# Mutations in a minibinder against an archaeal nucleotidyltransferase domain protein

The target was an archaeal polymerase beta nucleotidyltransferase domain-containing protein.

Target sequence: MAEPEYIIDEAVKGIMALPGSEGVEFIYLYGSVSSGKSHAGSDIDLCIYYSGTDQEAYKFLLSAMSTVDINILDIKLFRQLPLYIRIDVLKGRLLYARYGPKVYEIAYDTLKEYDEFEPRFFDYIGKEAIR

Starting binder sequence: SLEVLLEQRGPIVKAVKGAKSNEEKKKIYEEAFNEVLEENGFEDSKNAKEIWKIFLEVMDQMGVLDDHEFVLRLMKEFIKDAKEKLAEKAAQ

Predicted structure:
Amino acid sequence: MAEPEYIIDEAVKGIMALPGSEGVEFIYLYGSVSSGKSHAGSDIDLCIYYSGTDQEAYKFLLSAMSTVDINILDIKLFRQLPLYIRIDVLKGRLLYARYGPKVYEIAYDTLKEYDEFEPRFFDYIGKEAIR
Amino acid sequence: SLEVLLEQRGPIVKAVKGAKSNEEKKKIYEEAFNEVLEENGFEDSKNAKEIWKIFLEVMDQMGVLDDHEFVLRLMKEFIKDAKEKLAEKAAQ
């Protein structure tokens, strides 16, 4: 089986060659492969932040999935992920960025959202879940 | 607390310039942030510390850890955010 690095590099090249790739703001590698703790059978998790409408992003996602081996790579849209997964993505490895200031904006906004939830989120969700 | 950060800018930059890896640079910036928060008694500093650590990783990925003025400006903004959050929590 090919090394994950080769598979990752080829996936990014294929994604960026697609029509509509100009809407890609970033591509992150996250999960176990990003941390170096991958095992045999582990998926390679890629996350795309795509600008534009949700419909445009979904159409691009489908195109991207058609260019990779979906048995090996899982591709997600950042804007569709729950907050805790978006935080996990930002801890990963940045593979592509169209424009640096946009990446900072996305990261800052995501972390601000996380900070707003931390003190009240656990209190409210935990109490309701127990009761 | 901003006055403490301003007084520590020179030593922080000196330490970062002497660092041998980006991991060491991130640790220096992480510890500087944590120290400022702890000196100001921020009881929920764990969240603010985690948020800063994550953002340092983003800055590392973007290749800007050697732009010391930029990193310190962002550190100041995150400290201000942490203090505002503390003030809001105390008012609840």

All structures and binding outcomes described here were predicted by computation, and none was measured in an assay.

## Step 1: N47R

Asn47, in helix 3 of the binder, only grazed target Asp115, Glu118 and Pro119. With N47R, computed binding went up, and the mutant became the reference, the design on which subsequent mutations were made and against which they were compared. Arg47 lay against target Tyr114, Asp115 and Glu118 and formed a salt bridge with Glu118. A long, positive side chain probably suited this acidic patch better than a short, neutral amide.

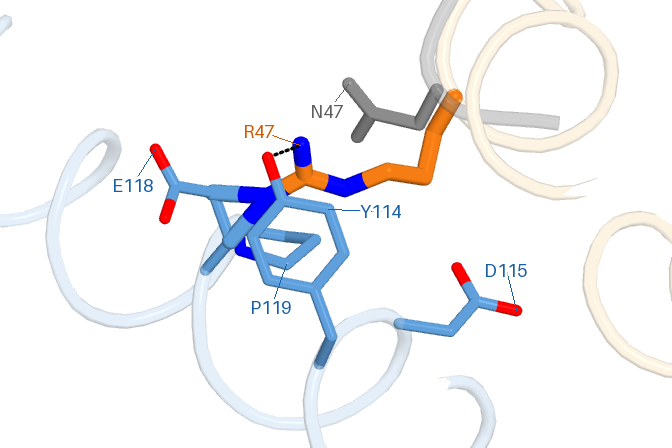
N47R beside target Tyr114, Asp115, Glu118 and Pro119, with the old side chain in gray, the new one in orange and target residues in blue. The close-ups each come from a single predicted structure, whose polar contacts are dashed; the text goes by what most predictions agree on, which may be fewer bonds.

## Step 2: I51R/F70Y

Binder Ile51 rested on target Leu111, Tyr114 and Asp115, and Phe70, in helix 4, on target Tyr104. The double mutant scored far below the reference and was discarded. Arg51 formed a salt bridge with Asp115, but neither it nor binder Arg47 now packed against Tyr114. Tyr70 stayed on Tyr104. The new ion pair may have been poor compensation for lost nonpolar packing, although F70Y could also have contributed.

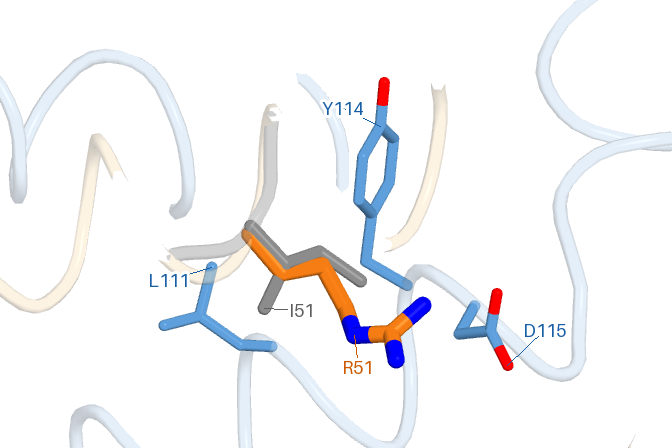
I51R with target Leu111, Tyr114 and Asp115.

## Step 3: F55L/L74K

Binder Phe55 sat against Tyr104, Ala107, Tyr108 and Leu111 of a target helix, whereas Leu74, in helix 4, had no stable contact with the target. F55L/L74K was predicted to bind more tightly and became the reference. Leu55 kept the partners of Phe55, and Lys74 packed on Tyr104. The binder shifted: its Met59 reached Tyr104, its Gln61 gained a hydrogen bond to the target Gly92 backbone, and its Glu50 left Tyr114. The smaller leucine may have let the helices settle differently, with the lysine's methylenes covering the tyrosine ring, but the two effects were not separated.

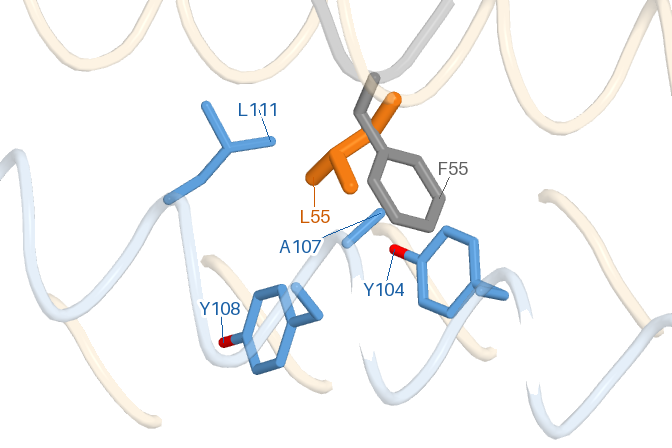
F55L among target Tyr104, Ala107, Tyr108 and Leu111.

## Step 4: E77D

Glu77, in binder helix 4, made only marginal contact with target Tyr108. E77D was predicted to be harmless but no improvement, so the reference stood. The shorter Asp77 had no lasting target contact, suggesting that the original one had mattered little.

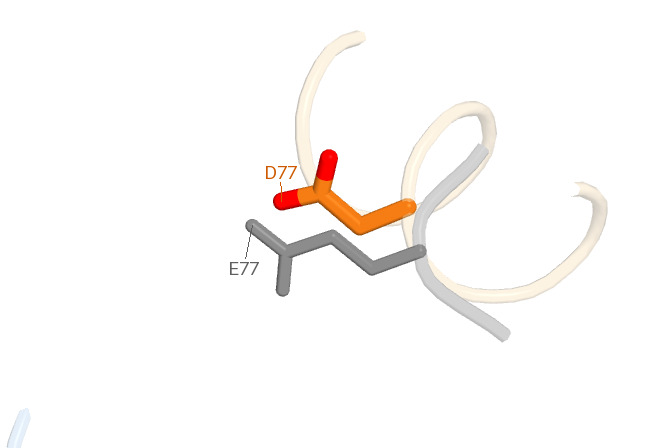
E77D, with no target residue near enough to be drawn.

## Step 5: M59K/E77S

Binder Met59 lay on target Tyr104, and Glu77 brushed target Tyr108. Computed binding went down with M59K/E77S, and the pair was dropped. Lys59 still packed on Tyr104 and added a hydrogen bond to it, while binder Gln61 lost its bond to the target Gly92 backbone. Ser77 remained peripheral, so the likelier cause was the exchange of a nonpolar methionine for a charge that is costly to shield from water.

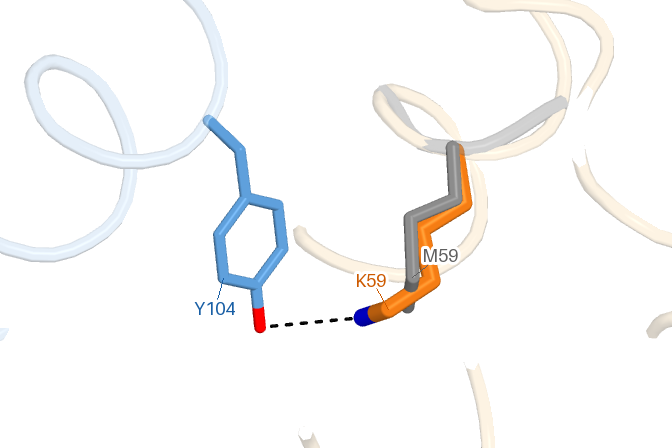
M59K next to target Tyr104, with the old binder superimposed on the new pose.

## Step 6: R47N/K74L

Two binder positions were returned to their starting residues. Arg47 had contacted target Tyr114 and paired with Glu118, and Lys74 had rested on target Tyr104. The calculation strongly disfavored this reversion, and it was not kept. Asn47 hydrogen-bonded to target Asp115 but lacked the salt bridge, a loss that probably explained part of the decline, given step 1. Leu74 still packed on Tyr104, leaving its share unclear.

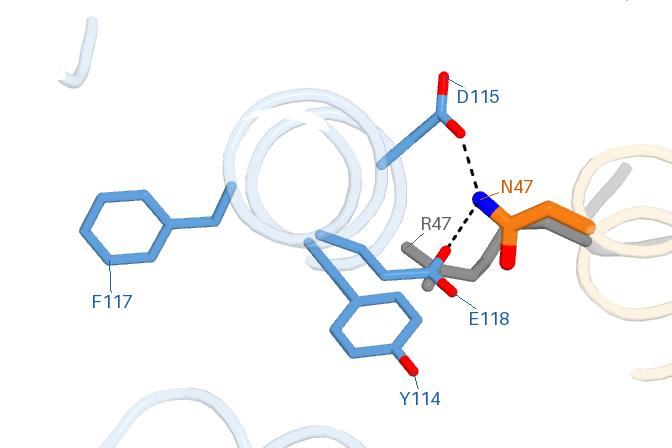
R47N near target Tyr114, Asp115, Phe117 and Glu118.

## Step 7: L55I

Binder Leu55 contacted target Tyr104, Ala107, Tyr108 and Leu111. L55I scored about level with the reference, which was retained. Ile55 lost Ala107 but kept the other partners, and binder Phe70 regained contact with Tyr104. The site appeared to accept either branched aliphatic shape.

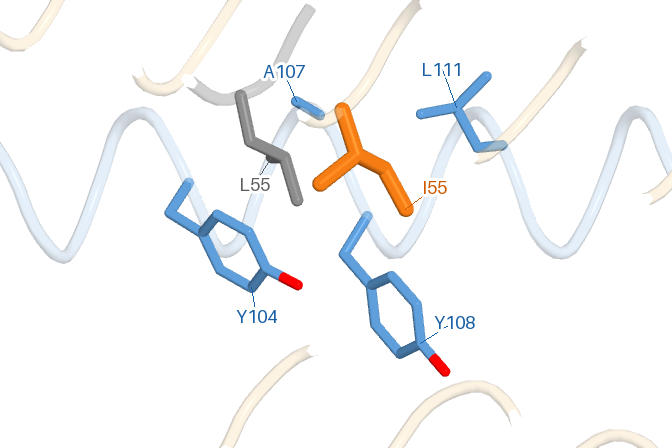
L55I among target Tyr104, Ala107, Tyr108 and Leu111.

## Step 8: E50F/K74L

In the reference, binder Glu50 only skimmed target Lys91, and Lys74 lay against target Tyr104. E50F/K74L was predicted to bind much more weakly and was rejected. Phe50 packed on target Ile87 and Leu74 on Tyr104, but the binder moved, and its Gln61 lost the hydrogen bond to the target Gly92 backbone. The bulky ring may have displaced helix 3. However, K74L had also been part of the large decline in step 6, so losing the lysine was a plausible common cause.

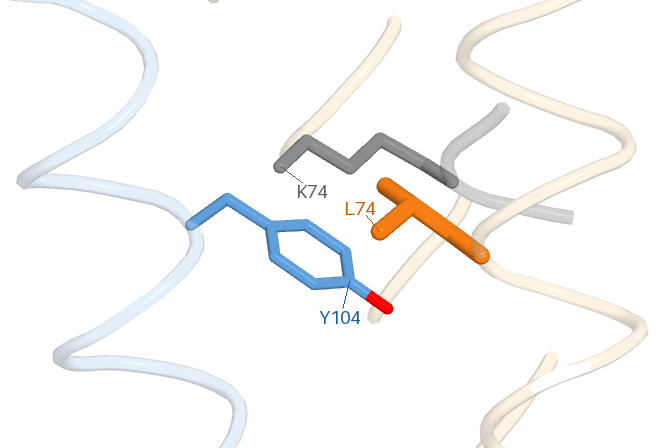
K74L beside target Tyr104.

## Step 9: K89Q

Lys89, near the C-terminal end of binder helix 4, had no persistent target contact. K89Q left computed binding essentially unchanged and was not adopted. Gln89 only just reached target Pro119, consistent with a position outside the main interface.

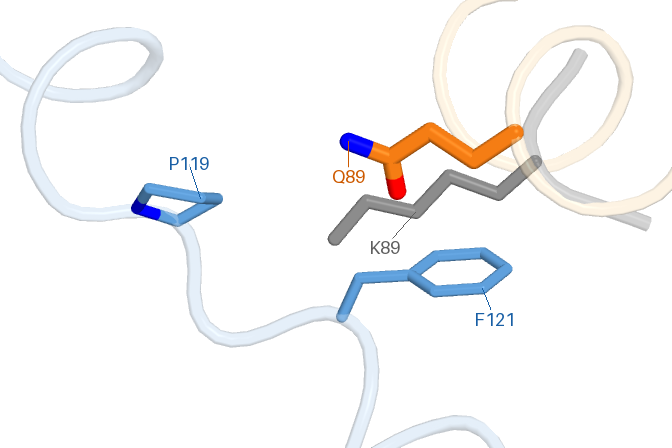
K89Q near target Pro119 and Phe121, with the old binder superimposed on the new pose.

## Step 10: R47E/Q61R

Binder Arg47 packed on target Tyr114 and formed the salt bridge with Glu118. Farther along helix 3, Gln61 lay against target Arg93 and Leu94 and hydrogen-bonded to the backbone of Gly92 and Leu94. R47E/Q61R was predicted to be very harmful, and the reference stayed. Glu47 lost the salt bridge and packed on target Arg120 instead. Arg61 kept contact with Leu94 but lost the backbone bonds and brought its positive charge close to Arg93. Both mutations placed a charge by a like-charged part of the target, so either could have been responsible.

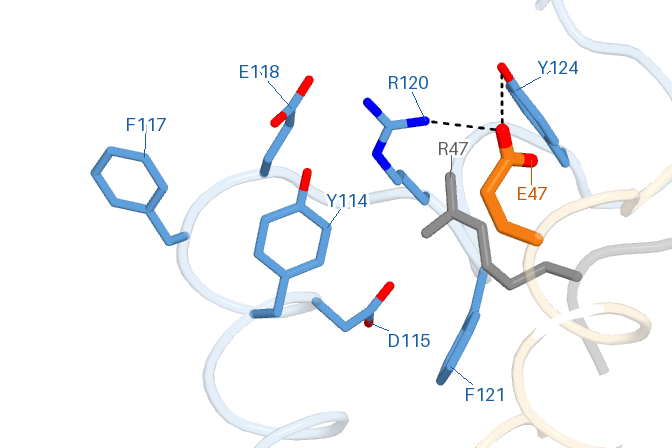
R47E with surrounding target residues, including Tyr114, Asp115, Glu118 and Arg120.

## Step 11: E57I/F78Y

Glu57, in binder helix 3, had no regular partner on the target, and Phe78, in helix 4, rested on target Tyr108. E57I/F78Y scored above the reference and replaced it. Ile57 packed against target Lys91, and Tyr78 stayed on Tyr108. The pose shifted, and binder Gln61 gave up its bond to the target Gly92 backbone. Isoleucine may have extended the nonpolar interface along the hydrocarbon part of Lys91, but neither mutation was tested alone.

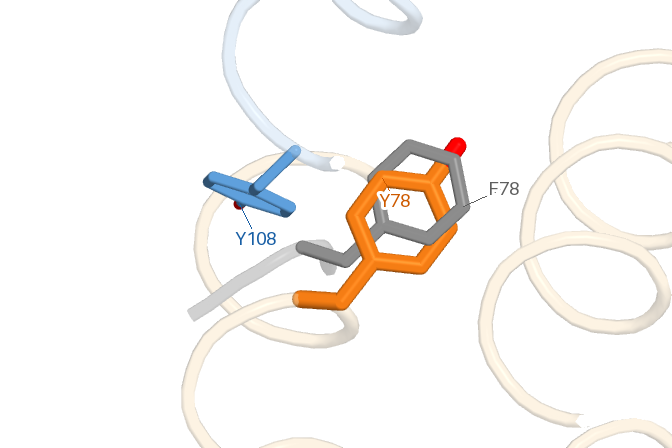
F78Y against target Tyr108.

## Step 12: N40E/M62L

Asn40, in binder helix 2, made no sustained target contact, while Met62, in helix 3, touched target Gly100 and Tyr104. The calculation showed no clear preference for or against N40E/M62L, which was not carried forward. Glu40 also stayed clear of the target. Leu62 kept Gly100 and traded Tyr104 for target Leu94 and Val103, apparently a comparable way of filling this nonpolar site.

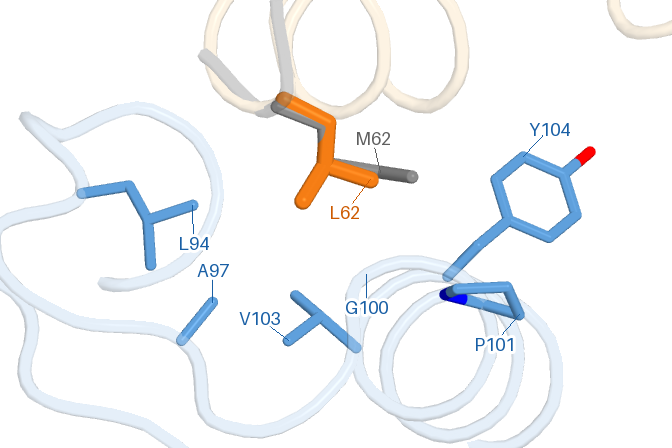
M62L with neighboring target residues, including Leu94, Gly100, Val103 and Tyr104.

## Step 13: I51V/Q61Y

Binder Ile51 contacted target Leu111, Tyr114 and Asp115. Gln61 lay on target Arg93 and Leu94, with a hydrogen bond to the Leu94 backbone. The double mutant was predicted to bind more weakly and was set aside. Val51 kept the same partners, whereas Tyr61 packed on Leu94 and Ala97 and bonded to the Ala97 backbone. The binder shifted, gaining contacts with target Phe117 and Arg120 but losing the packing of its Arg47 on Glu118 and its Val58 on Ala107. The larger tyrosine, the smaller valine or both may have unseated helix 3.

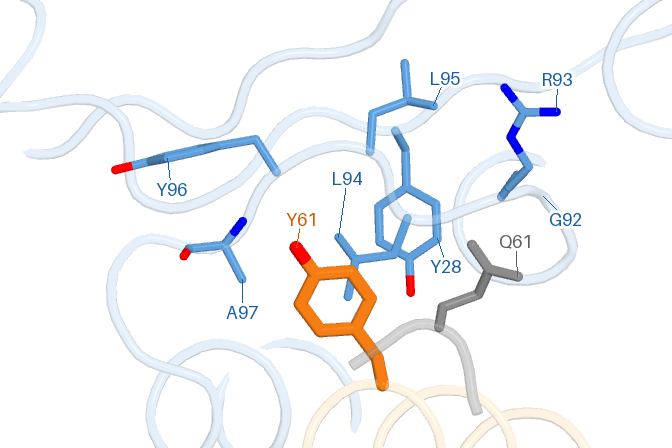
Q61Y with nearby target residues, including Arg93, Leu94 and Ala97.

## Step 14: M62L/E77K

Binder Met62 rested on target Gly100 and Tyr104, and Glu77 lay at the fringe of target Tyr108. Computed binding held steady with M62L/E77K, and the reference was kept. Leu62 contacted target Leu94, Gly100, Val103 and Tyr104, while Lys77 remained marginal. As in step 12, leucine seemed an adequate substitute for methionine, though its added partners brought no predicted gain.

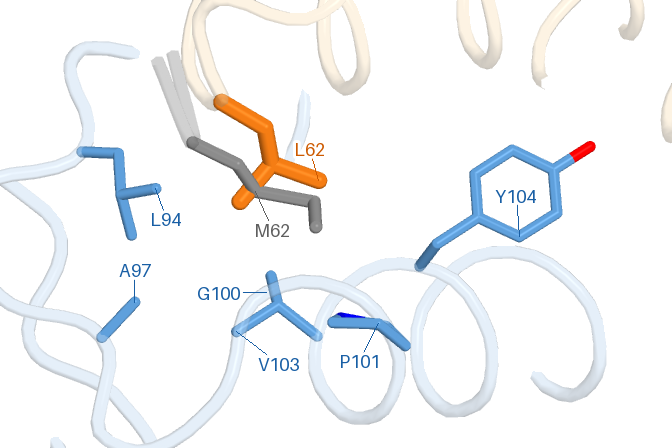
M62L among target Leu94, Gly100, Val103, Tyr104 and their neighbors.

## Step 15: E77K

Here the charge of binder Glu77, which scarcely touched target Tyr108, was reversed on its own. E77K was predicted to be neutral and was not retained. Lys77 made the same glancing contact, so charge at this edge position appeared to matter little.

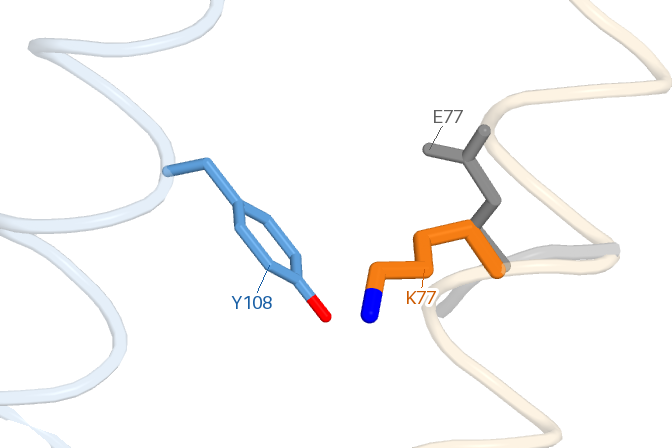
E77K near target Tyr108.

## Step 16: L55M/M59S

Binder Leu55 packed against target Tyr104, Ala107, Tyr108 and Leu111, and Met59, one helical turn away, against Tyr104. Computed binding fell sharply with L55M/M59S, which was discarded. Met55 lost Ala107, Ser59 hardly reached Tyr104, and the binder moved. Because Ile55 had lost Ala107 without penalty in step 7, the shortened side chain at 59 was the likelier cause, although Met55 could not be excluded.

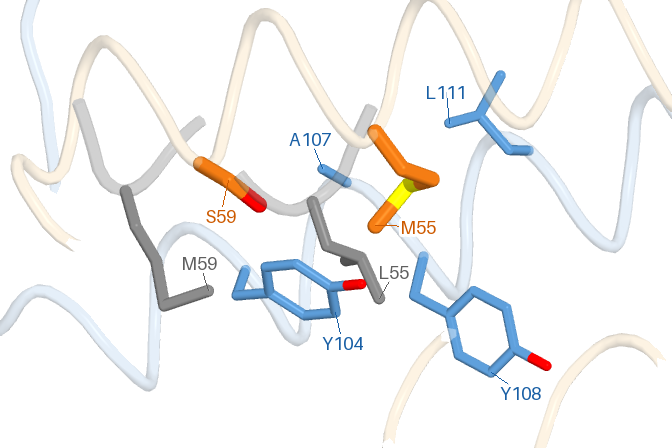
L55M and M59S with target Tyr104, Ala107, Tyr108 and Leu111.

## Step 17: Q61G/E77K

Binder Gln61 packed on target Arg93 and Leu94 and hydrogen-bonded to the Leu94 backbone, while Glu77 grazed target Tyr108. Q61G/E77K scored about the same as the reference, which remained in place. Gly61 kept only a faint contact with Leu94, Lys77 stayed peripheral, and binder Arg47 gained a hydrogen bond to the target Tyr114 backbone. Since E77K alone had been neutral, the glutamine's contacts seemed dispensable. Any harm from arginine or tyrosine at 61 therefore more likely came from added charge or bulk.

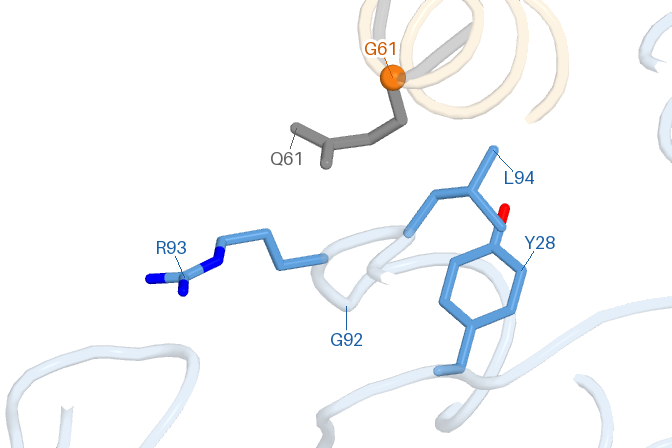
Q61G beside target Tyr28, Gly92, Arg93 and Leu94.

## The final design and the target's preferences

The best design was the reference from step 11, N47R/F55L/E57I/L74K/F78Y. It was predicted to bind much more tightly than the starting binder, and its interface was modelled with confidence.

Final binder sequence: SLEVLLEQRGPIVKAVKGAKSNEEKKKIYEEAFNEVLEENGFEDSKRAKEIWKILLIVMDQMGVLDDHEFVLRKMKEYIKDAKEKLAEKAAQ

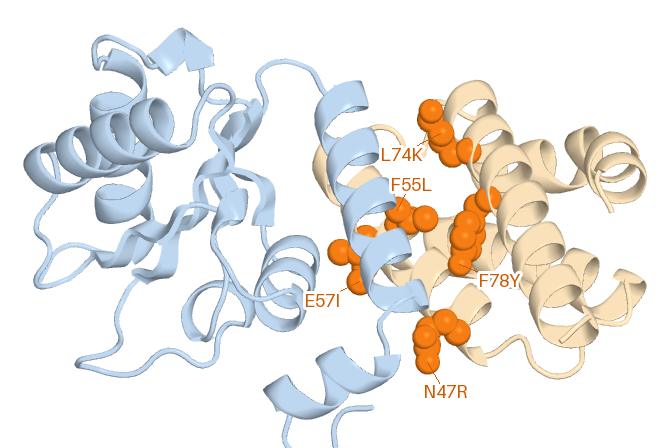
The final complex, with the target in pale blue, the binder in pale orange and side chains that differ from the start as orange spheres.

The predictions favored a largely nonpolar face on binder helix 3, laid against the target helix that carries Tyr104, Ala107, Tyr108, Leu111 and Tyr114. Binder Ile51, Ile54, Leu55, Val58, Met59 and Met62 formed this face, and Ile57 extended it over target Lys91. Leucine or isoleucine served at 55, and methionine or leucine at 62. Positions 54 and 58 were never varied.

The clearest single preference was for a long, positive side chain at binder position 47, where arginine formed salt bridges with target Asp115 and Glu118 in the final model. Nearby, binder Glu50 hydrogen-bonded to target Tyr114. From helix 4, Lys74 covered target Tyr104, Tyr78 packed on target Tyr108, and Asp81 hydrogen-bonded to that same tyrosine. The favored residues at 55, 57, 74 and 78 arrived in pairs, so their individual contributions remained uncertain.

The calculation disfavored designs that removed Arg47 or Lys74, put phenylalanine at 50, replaced Ile51 with arginine or valine, exchanged Met59 for lysine or serine, or placed arginine or tyrosine at 61. These are changes to avoid, with the caveat that each was tested alongside another mutation. Binder positions 40, 77 and 89 tolerated the substitutions tried, as did 61 when reduced to glycine. Overall, the predictions favored preserving the nonpolar core and matching charge at its acidic end, and a new hydrogen bond or salt bridge did not by itself ensure better computed binding.